Mutations in an antibody Fv directed at a DUF4911 protein

The target was a DUF4911 domain-containing protein from Bdellovibrionota.

Target sequence: MSATDYKTQLWHLVLRAPKEESAFIYFQLESNEGLAFYSTLDSSLNAEYRDIELHSPISLKPEVEQFLSYLESKISLERIVDEVIEDTAHIKGHQN

Starting Fv, with heavy (H:) and light (L:) chains each numbered sequentially: VH: EVQLQQSGAELVRPGASVKLSCTASGFTITDVLIHWVKQRPEQGLEWIGRINPSNGDTRYAPKFQDKATITADTSSNTAYLQLSSLTSEDTAVYYCTRPASTTVTYLAYWGQGTTLTVSS VL: DIQMTQTTSSLSASLGDRVTISCRASQDIDRRLNWYQQKPDGTVKLLIYYTTFLRSGVPSRFSGSGSGTDYSLTISNLEQEDIATYFCQQSSGKTSTFGGGTKVEIK

Predicted complex (target, then binder):
């Protein structure tokens, strides 16, 4: 697998956690700046859980795995989406 | 390329047992759960159950608990579905399928199906 | 166990139509709802996972929606290749269940 392949792909995750744990997850994401783009999915804002969506360059997969292992050791966490997808940001630049 | 290759069609008598196979290529079966799904002629899909090949843990839909046995052989990268005490109700196409990863539950890759005919 | 109901077993529509297929769960499944397409030759493919996410390579005319117990799949512009049976599936419990399927035909 070439280095270029890593740069054109994203790891798409959705993490489900109890709503009271979302602040901890965000704190950890902020402490690991550049690891992923992240947001809470609107569909979970009124639930007893939060679904936190992450997109990370596939080249950072080892670092993201270590981050997830740390979270899983501290809180109840479920990966409800786990996909490798193409980086669509380049495609959006061509839509003009 | 991730593929699930299933064994060929089977014609069996009522009361017998049969063992259907699902061989993985492009991945190691201990990386994911392997699921089995039944489809009777002109009917819908029914989830039979699944196995975690890394530790042998299985779960079954209630109606299949006494009918089906799911096993795996990690050395041959193959999962199996055994069906016992066959009746005409077991005539169906059987699919093996796997999720995208070890942690998710949506079934991303499907085998081609194996047709089982139970006939006297 | 959680029962999944697709009340429409078969529908006919014209090319270019907007088609909506409904799926109802017997209890809240927290958006853990997937959609599968089965072509006439028996080939099964995942279309949509977790209610709204489109599988890579699936045409953008497919979309999913819903929450709680009520979910739907929409084909915005029906094409010939969309002739198939569509199944919803929940995976929120310890077991998994499929809906009965909705067959889409061109009239």
């Amino acid at each position: 697998m070439s280095a270029t392949d890593y740069k054109t792909q994203l790891w798409h995750l959705v993490l489900r956690a109890p709503k009271e744990e979302s602040a901890f997850i965000y704190f950890q994401l902020e402490s690991n700046e550049g690891l992923a783009f992240y947001s809470t999915l609107d569909s979970s804002l009124n639930a007893e859980y939060r679904d936190i969506e992450l997109h990370s360059p596939i080249s950072l997969k080892p670092e993201v795995e270590q981050f997830l292992s740390y979270l899983e050791s501290k809180i109840s966490l479920e990966r409800i989406v786990d996909e490798v997808i193409e980086d669509t940001a380049h495609i959006k630049g061509h839509q003009n | 390329e991730v593929q699930l290759q299933q064994s060929g069609a089977e014609l069996v008598r009522p009361g017998a047992s049969v063992k259907l196979s699902c061989t993985a290529s492009g991945f190691t079966i201990t990386d994911v759960l392997i699921h089995w799904v039944k489809q009777r002629p002109e009917q819908g899909l029914e989830w039979i159950g699944r196995i975690n090949p890394s530790n042998g843990d299985t779960r079954y839909a209630p109606k299949f608990q006494d009918k089906a046995t799911i096993t795996a052989d990690t050395s041959s990268n193959t999962a199996y579905l055994q069906l016992s005490s066959l009746t005409s109700e077991d005539t169906a196409v059987y699919y093996c399928t796997r999720p995208a990863s070890t942690t998710v539950t949506y079934l991303a890759y499907w085998g081609q199906g194996t047709t089982l005919t139970v006939s006297s | 166990d959680i029962q999944m109901t697709q009340t429409t077993s078969s529908l006919s529509a014209s090319l270019g139509d907007r088609v909506t297929i409904s799926c109802r769960a017997s209890q809240d499944i927290d958006r853990r709802l997937n959609w599968y397409q089965q072509k006439p030759d028996g080939t099964v493919k995942l279309l949509i996972y977790y209610t709204t996410f489109l599988r890579s390579g699936v045409p953008s005319r497919f979309s999913g929606s819903g929450s709680g117990t009520d979910y739907s799949l929409t084909i915005s512009n029906l094409e010939q290749e969309d002739i198939a049976t569509y199944f919803c599936q929940q995976s929120s419990g310890k077991t998994s269940t499929f809906g009965g399927g909705t067959k889409v035909e061109i009239k």

All structures and binding outcomes here were predicted by computer, not measured.

1. The first mutant was H:S101A + H:T103I, in CDR-H3. H:S101 had hydrogen-bonded to target D82, and H:T103 had rested against target R79. In this mutant, predicted recognition of the target was far poorer, and the starting Fv remained the parent sequence. No reliable bound structure emerged. Losing the serine hydroxyl was a plausible cause, but the isoleucine could also have contributed.

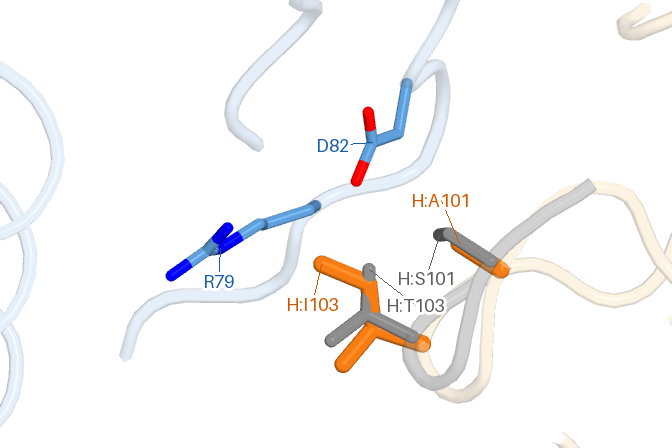
H:S101A + H:T103I overlaid on the parent's pose, with old side chains gray, new ones orange, and target R79 and D82 blue. Only one of the repeated predictions is pictured each time, with dashes for its possible hydrogen bonds; the description keeps to bonds found in a majority of the models.

2. H:V104T + L:D30Y altered a valine lying against target strand residues I80, V81 and D82, and a CDR-L1 aspartate that touched target Y49 and made a backbone hydrogen bond with target R16. Versus the parent sequence, this mutant was predicted to be much the weaker binder, and it was dropped. Its placement was uncertain. Either a hydroxyl on a largely nonpolar patch or a bulky ring in CDR-L1 might have been responsible.

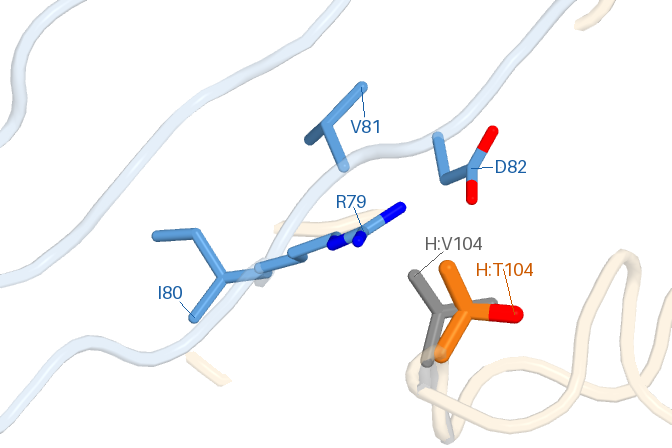
H:V104T overlaid on the parent's pose, beside target R79, I80, V81 and D82.

3. L:F53L replaced a CDR-L2 ring that sat against target H12, V14 and V81. Where this mutation was made, modelled affinity fell steeply, so phenylalanine was kept. The new contacts could not be established, but the smaller, branched leucine probably could not cover these strand residues as a flat ring did.

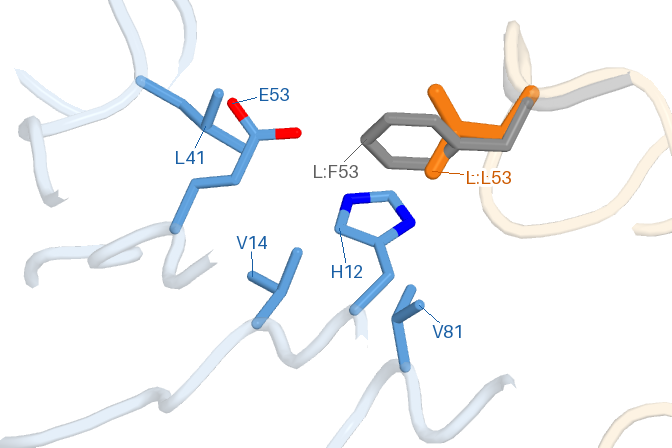
L:F53L overlaid on the parent's pose, among target H12, V14, L41 and V81.

4. H:A100T + H:T103K changed an alanine that only grazed target D82 and E83, and the threonine beside target R79. For predicted binding, the pair was beneficial, and this mutant became the parent sequence. H:T100 hydrogen-bonded to the backbone of target D82, while H:K103 kept the R79 contact and formed a salt bridge with E72 on a target helix. The added hydroxyl, the long positive side chain, or both could have supplied the gain.

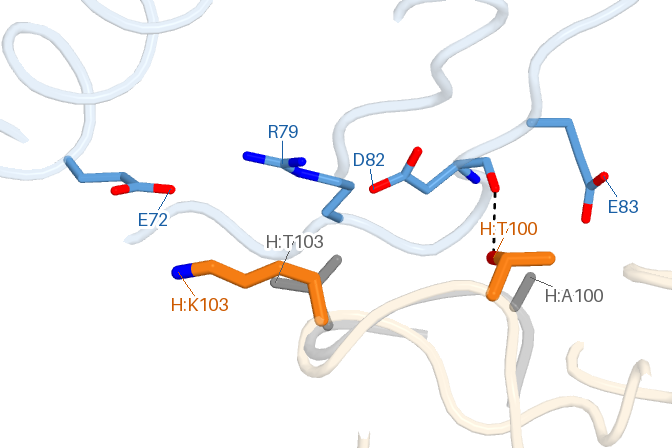
H:A100T + H:T103K with target E72, R79, D82 and E83.

5. H:Y106G removed a CDR-H3 side chain that lay across target V81 and E83 and hydrogen-bonded to E83 and the D82 backbone. In the prediction, the mutant looked like a much worse binder than the parent sequence, and it was discarded. It had no dependable position on the target. Glycine presumably gave up both packing and polar contacts, and may also have loosened the loop.

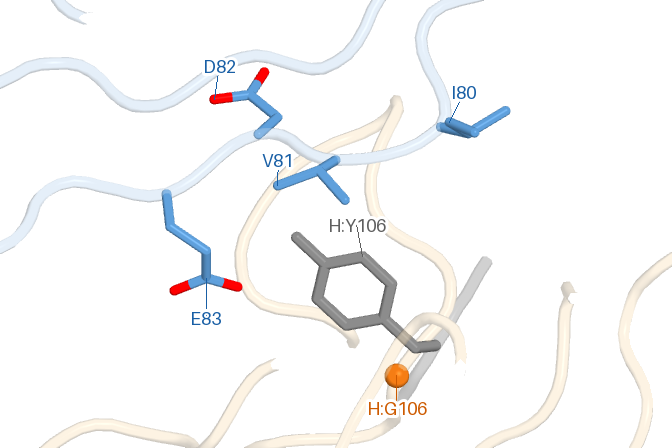
H:Y106G overlaid on the parent's pose, near target V81, D82 and E83.

6. H:S101D put a carboxylate in place of the hydroxyl that bonded to target D82. In this mutant, computed recognition of the target was poorer, so serine stayed. The aspartate touched D82 without the hydrogen bond, and repulsion between the neighboring acids was the likely cost. Nearby, H:T100 gained a hydrogen bond to target E83, and H:V104 lost contact with target I80.

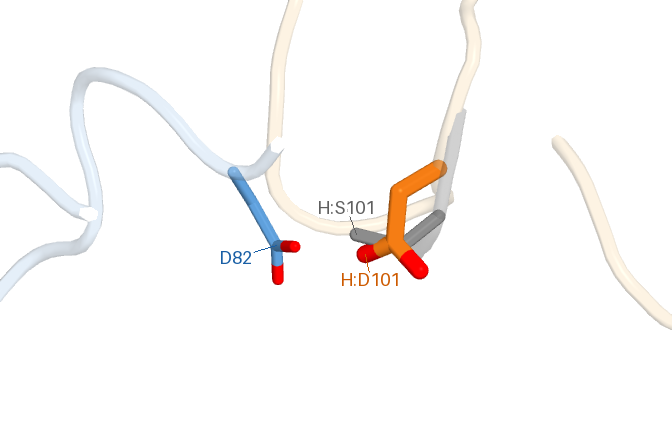
H:S101D beside target D82.

7. The next mutant was H:T102R + L:D30E + L:Y49F. H:T102 had no consistent partner, L:D30 met target R16 and Y49, and the framework residue L:Y49 leaned on target V81 and E83. Versus the parent sequence, this was predicted to be the stronger binder, and all three mutations were carried forward. The longer L:E30 added a salt bridge to target R16, L:F49 preserved the ring's packing, and H:R102 found no steady contact. L:Y50 also settled against target D51. The salt bridge offered one explanation, although none of the mutations was tested alone.

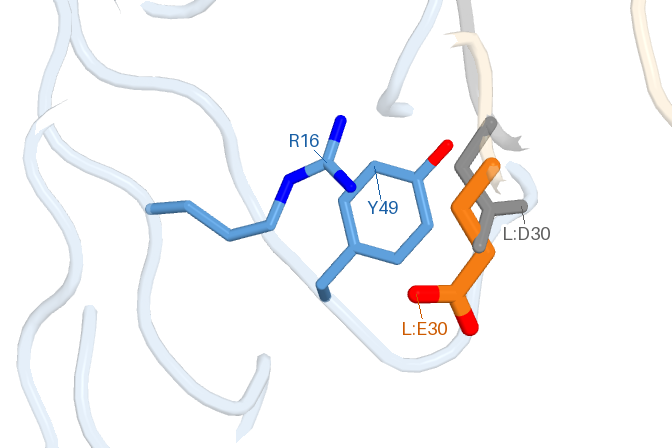
L:D30E with target R16 and Y49.

8. L:F49W + L:Y50F + L:F53I changed three rings around target V81. L:F49 also touched target E83, and L:F53 touched target H12 and L41. L:Y50 lay against target D51 and I80 and hydrogen-bonded to R16 and D51. Where these mutations were made, expected affinity dropped sharply, and none was kept. No trustworthy complex was obtained. Losing the L:F53 ring was a reasonable suspect given mutant 3, though the other changes could not be cleared.

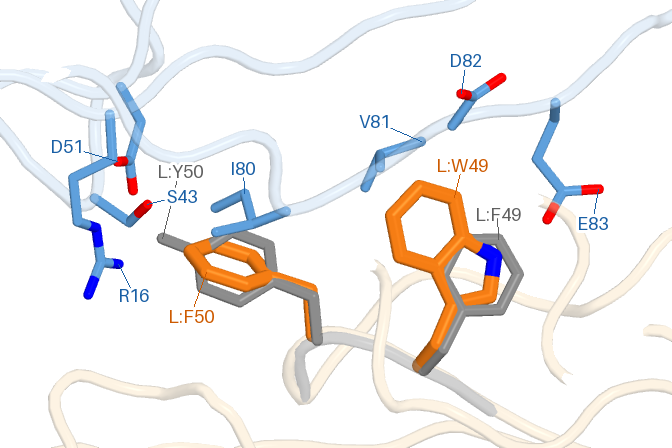
L:F49W + L:Y50F overlaid on the parent's pose, with target R16, D51, I80, V81 and E83.

9. H:T100S + H:Y106M + L:R31E replaced two heavy-chain residues bonded to the backbone of target D82, and a CDR-L1 arginine resting on target S43. For modelled binding, the combination was very harmful, and the parent sequence stood. The new contacts were uncertain. Methionine lacked the tyrosine's ring and hydroxyl, a loss that echoed mutant 5, but the smaller serine or the charge reversal might also have mattered.

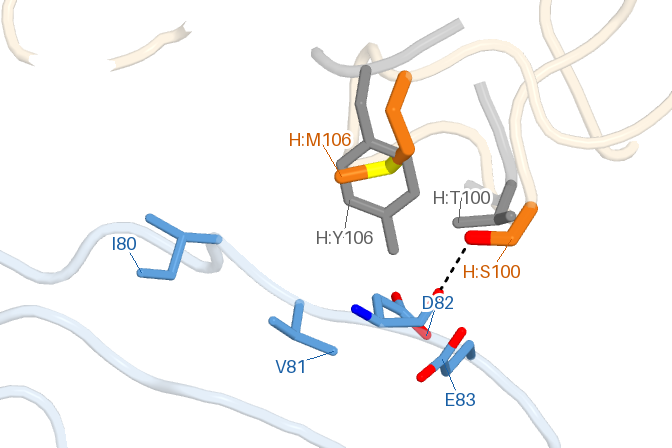
H:T100S + H:Y106M with target I80, V81, D82 and E83.

10. H:T100Y + H:K103W + L:E30Q changed the threonine bonded to the target D82 backbone and the residues forming salt bridges with target E72 and R16. By computation, the mutant looked like a far worse binder than the parent sequence, and it was set aside. It could not be placed with confidence. The large rings may have crowded CDR-H3, and neither salt bridge could survive with neutral replacements.

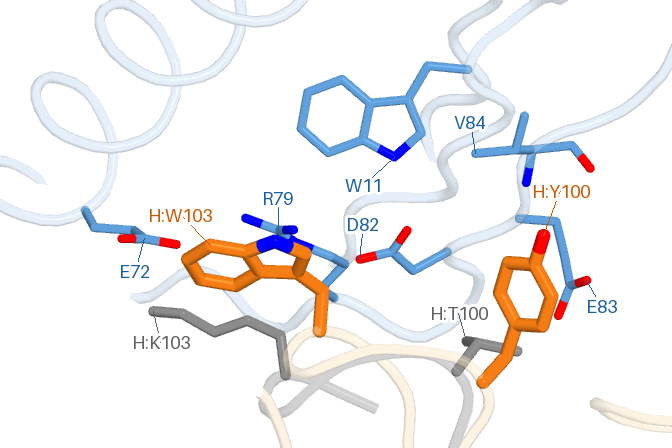
H:T100Y + H:K103W overlaid on the parent's pose, near target E72, R79, D82 and E83.

11. H:K103S + L:R32N removed the positive charges paired with target E72 and E78, respectively. L:R32 had also sat near the like-charged target R16. In this mutant, predicted recognition was poorer, and both basic residues were retained. H:S103 still touched target R79, whereas L:N32 only brushed target R16 and I80. H:T100 gained a bond to target E83, and H:V104 left target I80. Losing the salt bridges probably outweighed any relief from repulsion.

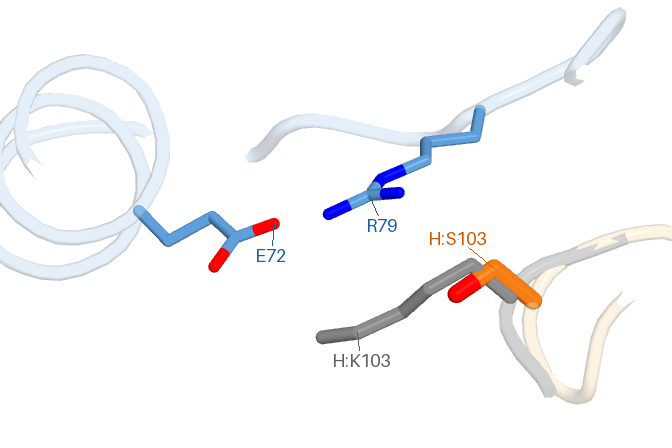
H:K103S with target E72 and R79.

12. L:Y50A truncated the CDR-L2 tyrosine that hydrogen-bonded to target R16 and D51 and lay against D51, I80 and V81. Where this mutation was made, predicted affinity climbed, and the mutant became the parent sequence. Alanine scarcely reached target I80 and V81, L:E30 lost its salt bridge to target R16, and H:V104 lost contact with target I80. These losses did not explain the gain. Possibly the bulky tyrosine had imposed strain or a cost for burying its hydroxyl.

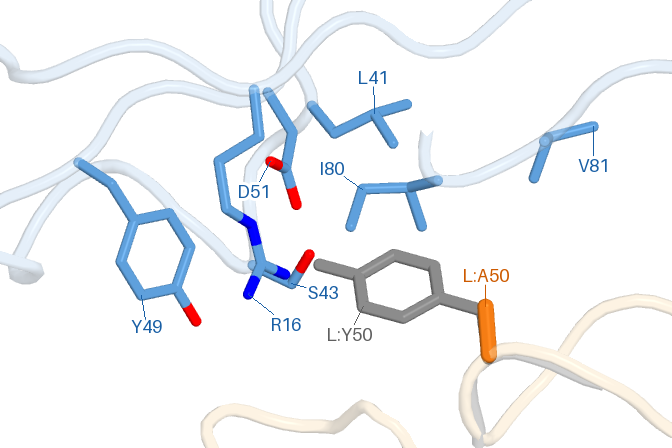
L:Y50A among target R16, D51, I80 and V81.

13. H:S101T + H:K103A + L:R32Q changed the serine bonded to target D82 and the salt-bridge partners of target E72 and E78. For expected binding, the set was harmful, and it was not adopted. H:T101 kept the hydrogen bond, H:A103 still touched target R79, and L:Q32 hydrogen-bonded to target E78 while resting on I80. H:T100 switched its bond from the target D82 backbone to E83, and L:E30 regained its bridge to target R16. As in mutant 11, the missing positive charges seemed the likeliest cause.

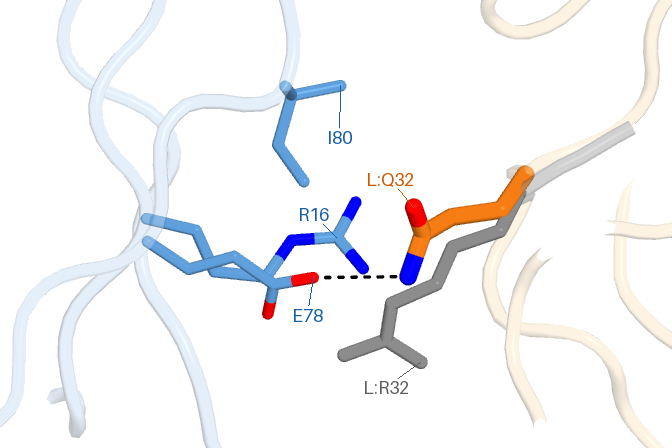
L:R32Q with target R16, E78 and I80.

14. L:E30D + L:F53I shortened the acid beside target R16 and Y49 and replaced the ring that now covered target H12, V14, L41 and V81. The modelled mutant looked like a worse binder than the parent sequence, which was kept. L:D30 made the same contacts as the glutamate, but L:I53 only skimmed target H12 and V81. Lost ring packing was therefore the probable reason, consistent with mutant 3.

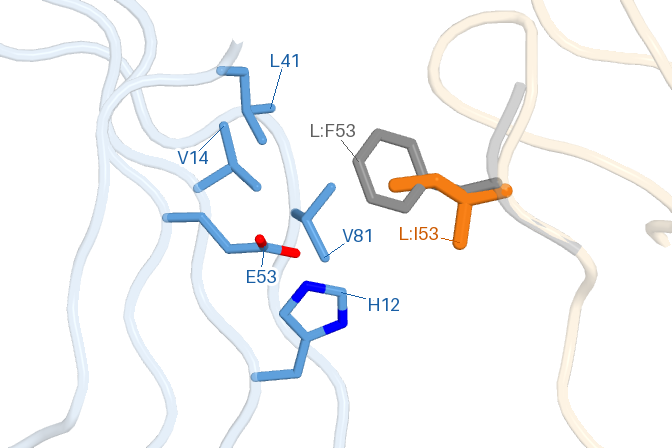
L:F53I among target H12, V14, L41 and V81.

15. H:V104S + L:R31N + L:R55H altered the valine against target R79, V81 and D82, the arginine on target S43, and a CDR-L2 arginine salt-bridged to target E83. In this mutant, computed recognition was far poorer, and the parent sequence was unchanged. Only glancing contacts remained: H:S104 with target R79 and D82, L:N31 with target R16, and L:H55 with target E83. Lost packing and the broken salt bridge may both have contributed.

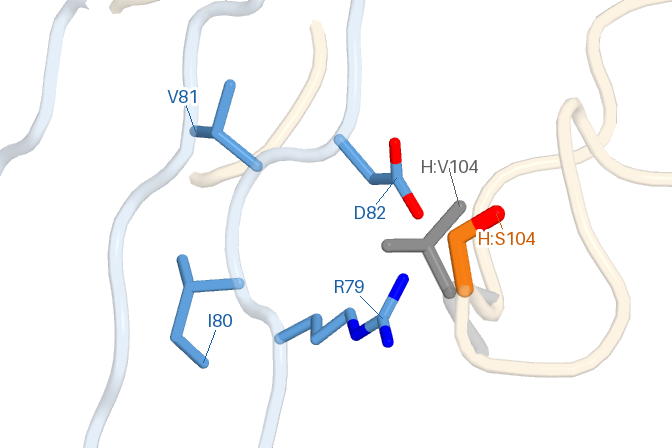
H:V104S beside target R79, I80, V81 and D82.

The best design was mutant 12, which carried H:A100T + H:T102R + H:T103K + L:D30E + L:Y49F + L:Y50A. It was predicted to bind far better than the starting Fv, with a confidently modelled interface.

Final sequence: VH: EVQLQQSGAELVRPGASVKLSCTASGFTITDVLIHWVKQRPEQGLEWIGRINPSNGDTRYAPKFQDKATITADTSSNTAYLQLSSLTSEDTAVYYCTRPTSRKVTYLAYWGQGTTLTVSS VL: DIQMTQTTSSLSASLGDRVTISCRASQDIERRLNWYQQKPDGTVKLLIFATTFLRSGVPSRFSGSGSGTDYSLTISNLEQEDIATYFCQQSSGKTSTFGGGTKVEIK

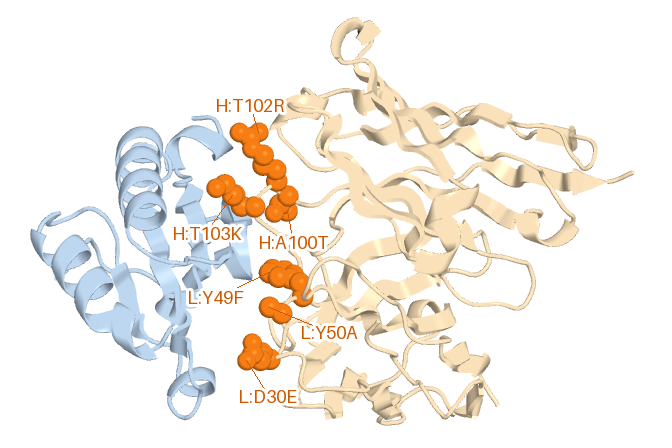
The final complex, with the target pale blue, the Fv pale orange, and side chains that differ from the start as orange spheres.

Overall, the predictions favored a binder that gripped the target strand from R79 to E83. This took small hydroxyl-bearing residues at H:100 and H:101 for hydrogen bonds, a nonpolar valine at H:104, and tyrosine at H:106. Phenylalanine suited both L:49, over target V81 and E83, and L:53, over target H12, V14, L41 and V81. Around this core, the favored design placed positive side chains at H:103, L:32 and L:55 opposite target E72, E78 and E83, with glutamate at L:30 and arginine at L:31, although these preferences rested on combined mutations. At L:50, alanine was preferred to tyrosine despite its sparser contacts. The predictions argued most directly against an acid at H:101, glycine at H:106 and an aliphatic replacement at L:53, and more tentatively against a polar residue at H:104, bulky rings at H:100 and H:103, or neutralizing the basic residues facing the target's glutamates.